Redesigning a minibinder for general stress protein 26

The target is general stress protein 26 from Bacillota.

Target sequence: MSQEKLKQQIEHILEDSSVGTMATVKKQMPHSRYMTFFHENLTLYTPTNKETDKAEDIEANPYTHIILGYEGEGFGDTYVEYEGKVSFNESQELKDQLWNDRMKLYFDGPNDPKLTILEIKPLHIRLMNKKGESPQELNLS

Starting binder sequence: DMSAFDKMRRLLEEGELEAAFDLLVIYILFDDDSDDDEERRVAARVVRFARRGDRGPSDSERRDLVRQFLALRERR

All structures and changes in binding described here were computed, and none was measured.

1. The binder mutations E18R and R52K left predicted binding essentially unchanged. Position 18, in helix 2, had no stable contact with the target before or after. R52, in helix 3, had formed a salt bridge with target D16, which lysine lost despite keeping the charge. That bridge apparently contributed little. The starting sequence remained the working design.

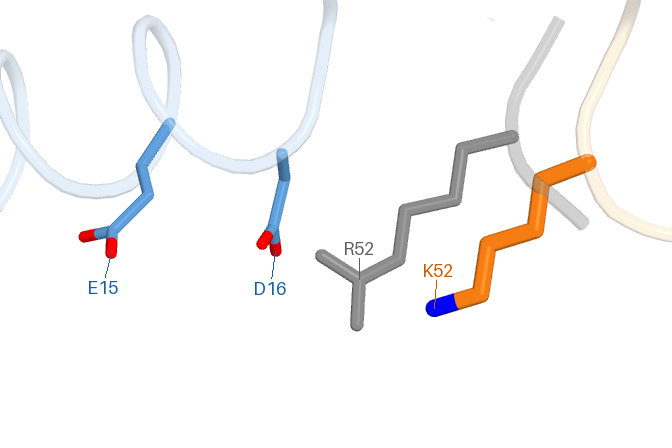
R52K near target E15 and D16, with the old side chain in gray, the new one in orange and target residues in blue. Each close-up shows one of several predicted models, with close polar atoms joined by dashes; the description keeps to bonds found in a majority of the models.

2. With D22E and R52F, predicted affinity increased. In helix 2, the longer E22 kept the salt bridge to target R102 and also packed against target R102 and L105. F52 gave up target D16 to rest against target E71, and binder L29 gained contact with target V19. The added packing may explain the gain, though neither mutation was tested alone. This variant became the working design.

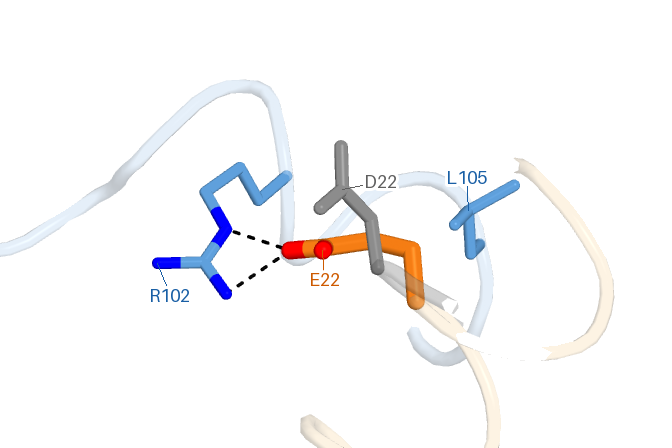
D22E beside target R102 and L105.

3. D31E with A43S was predicted to weaken binding. D31, in helix 2, had packed against and hydrogen-bonded to target N49 and Y106, while A43 in helix 3 only grazed target Y34. A longer acid could have upset those hydrogen bonds, but the variant could not be placed reliably on the target, so the cause stayed uncertain.

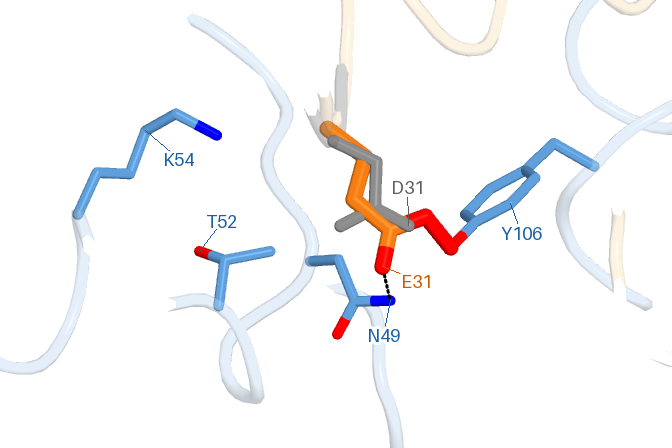
D31E among target N49, T52, K54 and Y106.

4. D1N and F30Y made a poorer predicted binder. The N-terminal D1 had no lasting contact. F30, in helix 2, had nestled among target T36, P47, M103 and F107, its backbone hydrogen-bonded to that of target N49. A tyrosine hydroxyl may be hard to accommodate in this largely nonpolar pocket, although no dependable model of the complex emerged to show it.

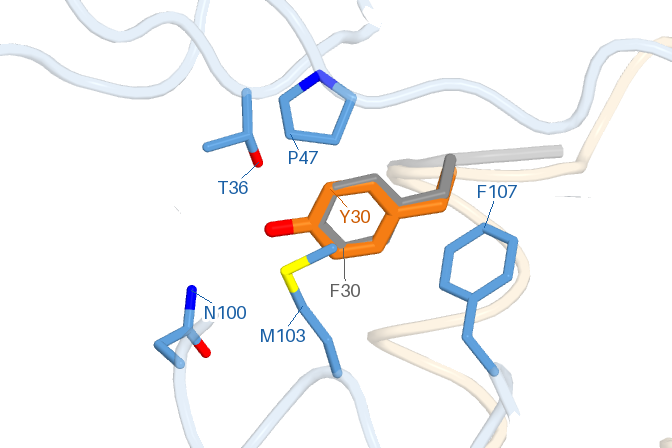
F30Y with target T36, P47, N100, M103 and F107.

5. When D31E was paired with Q68R, the modelled interface deteriorated sharply. Q68, in helix 4, had made no regular contact, so the hydrogen bonds from D31 to target N49 and Y106 were the obvious thing at risk. However, the binding geometry was unresolved, and the same glutamate had cost less in variant 3, suggesting that the accompanying mutation mattered too.

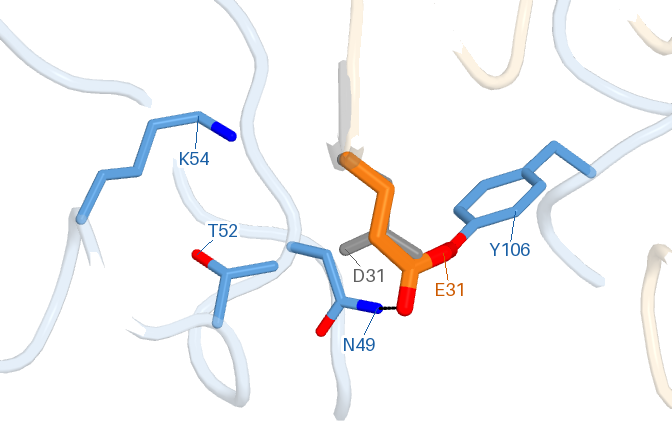
D31E near target N49, T52, K54 and Y106.

6. F30M and R40M had no clear effect on predicted affinity. M30 lost contact with target T36 but kept P47, M103, F107 and the backbone hydrogen bond to N49. In helix 3, R40 had brushed target S32, and M40 brushed both S32 and Y34. A flexible hydrophobic side chain thus seemed able to replace the ring at position 30. The working design kept F30 and R40.

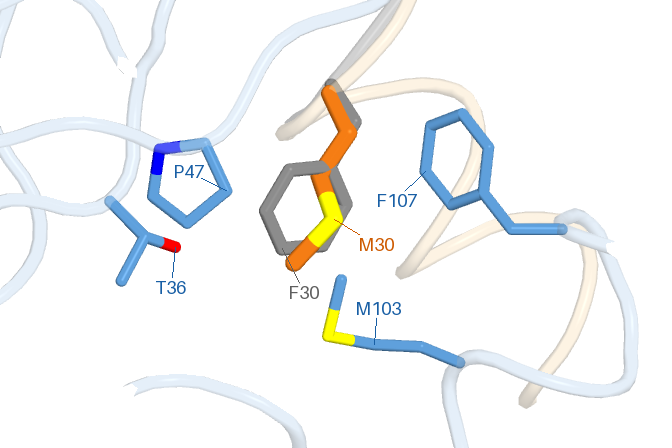
F30M among target T36, P47, M103 and F107.

7. Predicted binding was about the same with D1E and K7R. Position 1 still had no persistent contact. In helix 1, K7 had lain at the edge of target L105 and Y106, whereas R7 hydrogen-bonded to the backbone of L105. The backbone of binder D33 also gained a hydrogen bond to target H31. Such exposed bonds compete with water, which may be why they brought no benefit, and neither mutation was kept.

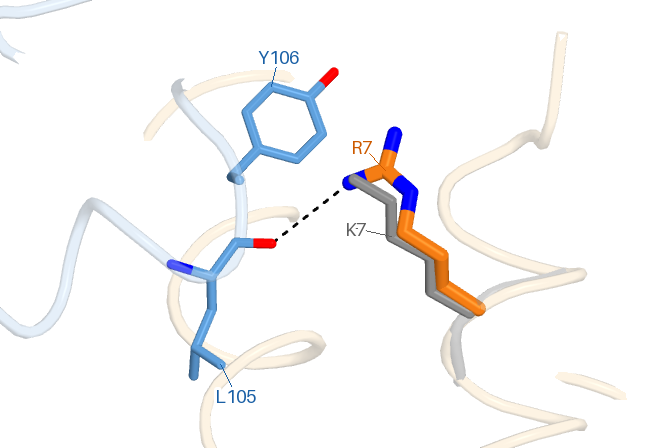
K7R beside target L105 and Y106.

8. E22D together with D31Y reduced predicted binding. The first returned to the shorter acid, which had not packed on target R102 and L105. The second put a bulky ring in place of the carboxylate that bonded to target N49 and Y106. Either could have hurt, and the model was too uncertain to tell them apart.

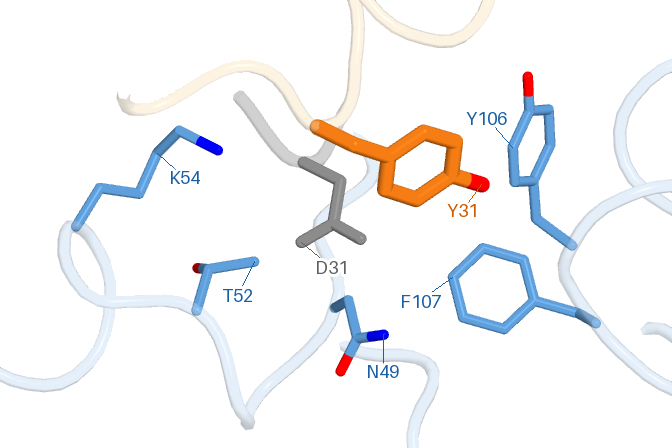
D31Y with target N49, T52, K54, Y106 and F107.

9. L23M and D31N were predicted to weaken binding greatly. L23, in helix 2, had packed on target L105 and Y106, and methionine kept its hydrophobic character but not its branched shape. Asparagine kept the size of D31 but removed its charge and turned an acceptor into a donor, possibly spoiling the bonds to target N49 and Y106. No trustworthy arrangement was found for this conservative-looking pair.

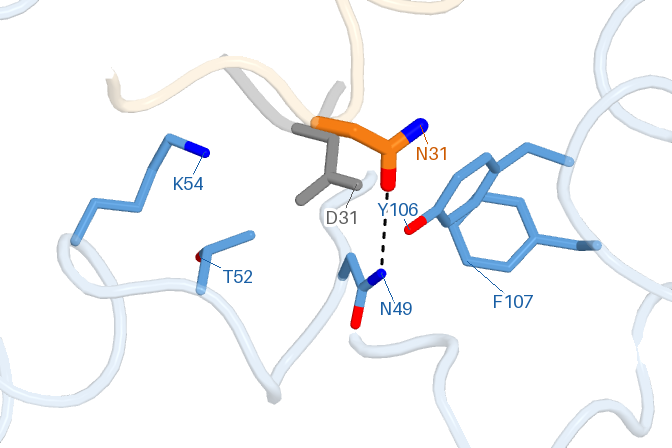
D31N with target N49, T52, K54, Y106 and F107.

10. Predicted affinity decreased with E22M and D33N. E22 had supplied the salt bridge to target R102. D33, in the loop after helix 2, had packed on target D53 and K54 and hydrogen-bonded to their backbones, despite the like charge on D53. Any relief from that repulsion apparently did not make up for losing two acids near basic target residues, though the variant's own contacts could not be established.

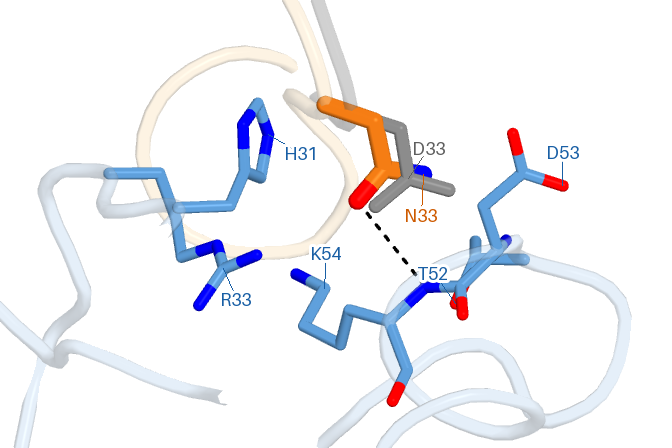
D33N near target H31, R33, T52, D53 and K54.

11. The variant carrying L23K and R51L was a much poorer predicted binder, with no reliable placement on the target. R51, in helix 3, had only skimmed target S17, V19, G69 and E71. L23K seems the likelier cause, since it brought a charge to a position that had packed against target L105 and Y106.

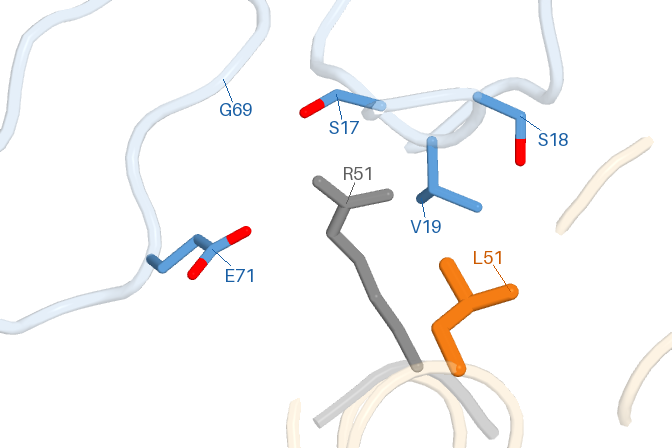
R51L, with the variant laid onto the earlier design's pose, near target S17, S18, V19, G69 and E71.

12. I28E and D33G sharply reduced predicted binding. I28, in helix 2, had made only glancing contact with target Y34, so a charge there may have disturbed the binder's own packing. Glycine removed the side chain that bonded to the backbone of target D53 and K54, and probably loosened the loop. Both explanations are tentative because the complex was poorly defined.

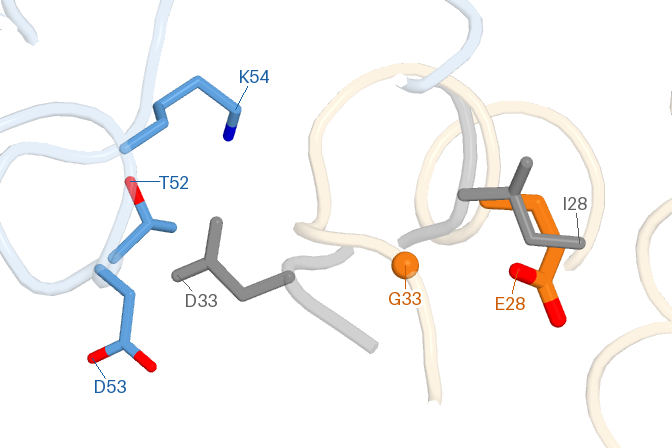
D33G and I28E, shown with target T52, D53 and K54.

13. With I26L and D31E, the modelled interface improved greatly. In helix 2, L26 kept target L105 and Y106 and exchanged R102 for the nonpolar M103. E31 let go of target N49, kept its packing and hydrogen bond with Y106, and reached T52. Binder F30 traded target T36 for Y106, while binder D33 moved away from the like-charged target D53 and hydrogen-bonded to target H31. Since D31E had featured in poorer variants 3 and 5, its effect may depend on its neighbours, or L26 may have supplied the gain. Both mutations entered the working design.

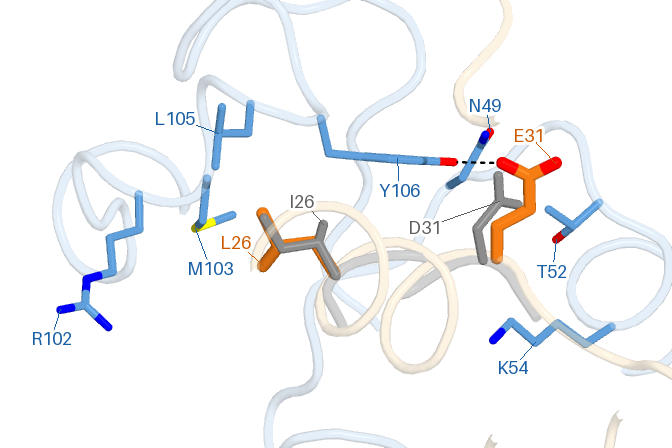
D31E and I26L among target N49, T52, K54, R102, M103, L105 and Y106.

14. L23N with S34R brought a large drop in predicted affinity. The loop residue S34 had only lightly touched target H31, whereas L23 had covered target L105 and Y106. A short polar amide would be a poor match for that hydrophobic surface, but without a credible bound structure, a role for the arginine could not be excluded.

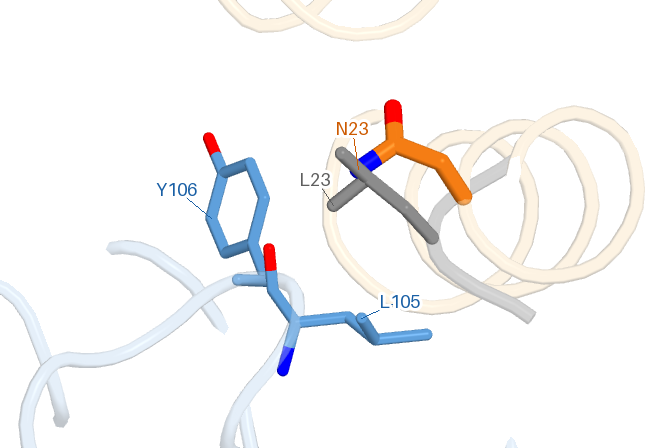
L23N beside target L105 and Y106.

15. L29K and A44Y were predicted to weaken binding. L29, in helix 2, had packed across target V19, Y34, M35 and T36, while lysine merely grazed T36 and K54. In helix 3, A44 had sat against target Y34, a contact the larger tyrosine lost. Binder F30 picked up target T48, and binder D32 engaged target T52 and D53. However, F30 lost its backbone bond to target N49, E31 left target T52, and the D33 backbone released target H31. Charge and bulk seem to have displaced the binder from the target's strands.

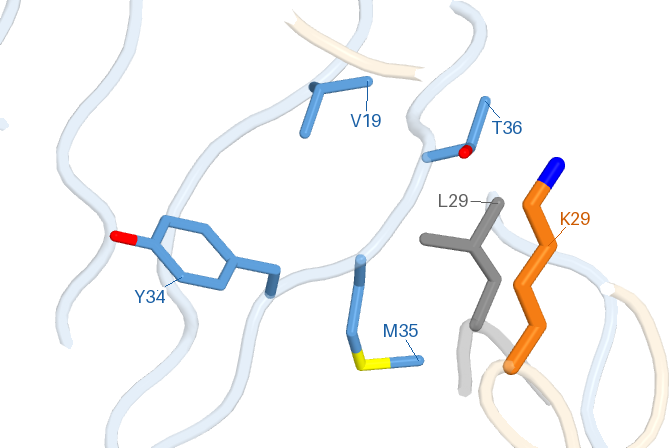
L29K with target V19, Y34, M35 and T36.

16. L23T and L26K made a far poorer predicted binder. Both leucines had packed on target L105 and Y106, with L26 also reaching M103. Replacing them with a small polar residue and a charged one probably stripped this patch of its hydrophobic partners, though no convincing complex was obtained.

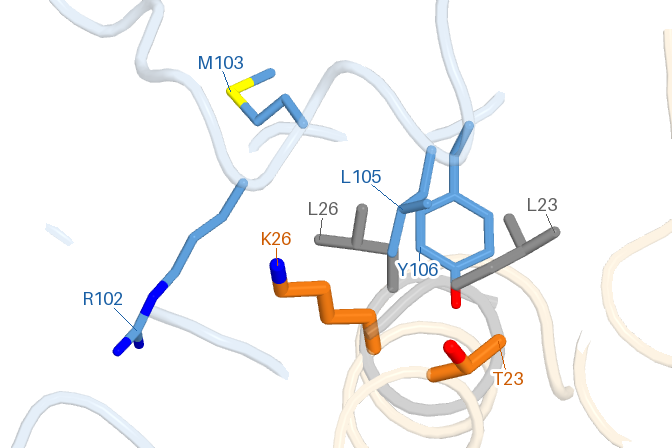
L26K and L23T near target R102, M103, L105 and Y106.

17. Predicted binding improved with A50H and F52A, both in helix 3. A50 had made no consistent contact, and H50 just reached target V19. A52 lost the packing that F52 had made on target E71. These contacts do not explain the gain, but they suggest that the ring at position 52 was dispensable. Both mutations were kept.

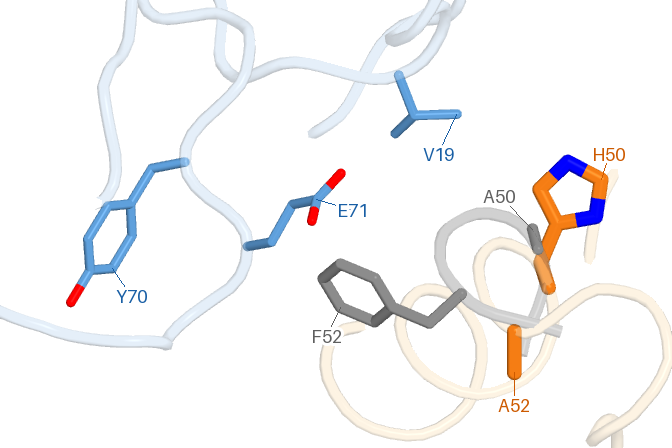
F52A and A50H near target V19, Y70 and E71.

Variant 17 was the best overall, with a confidently modelled interface and much stronger predicted binding than the start. It differed from the starting binder by D22E, I26L, D31E, A50H and R52A.

Final binder sequence: DMSAFDKMRRLLEEGELEAAFELLVLYILFEDDSDDDEERRVAARVVRFHRAGDRGPSDSERRDLVRQFLALRERR

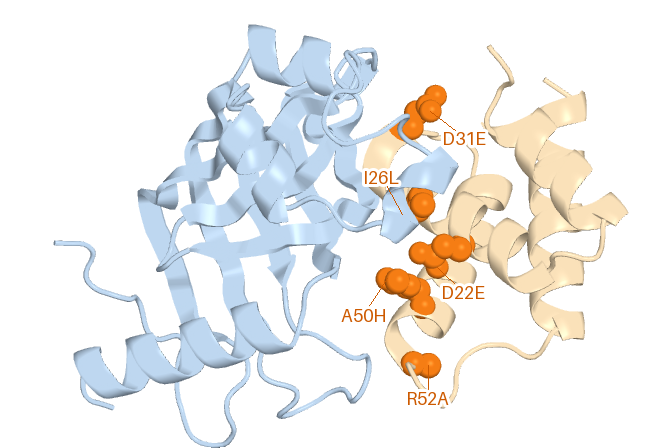
The whole final complex, with the target in pale blue, the binder in pale orange and side chains that differ from the start as orange spheres.

For this target, the predictions favor a hydrophobic face on binder helix 2. Leucines at 23 and 26 cover target L105 and Y106, with L26 extending to M103. Binder L29 lies across target V19, Y34, M35 and T36. Position 30 suits phenylalanine, or about equally methionine, packed among target P47, M103 and F107 with its backbone bonded to N49.

Around this core, the predictions favor acids: binder E22 against target L105, E31 hydrogen-bonded to target Y106 when accompanied by L26, and D33 engaging target H31, R33 and K54. Helix 3 adds a small A44 and a nonpolar V47 against target Y34, while binder R40 and R51 bond to the backbone of target S32 and V19. Position 52 needs neither a salt bridge nor a ring.

The predictions disfavor polar or charged residues at 23, 26 and 29, tyrosine at 30 or 44, and losing the acids at 22, 31 or 33. Even methionine at 23 appeared in a much poorer variant. Because every mutation was tested with a partner, these are patterns across variants, and no single residue's contribution was isolated.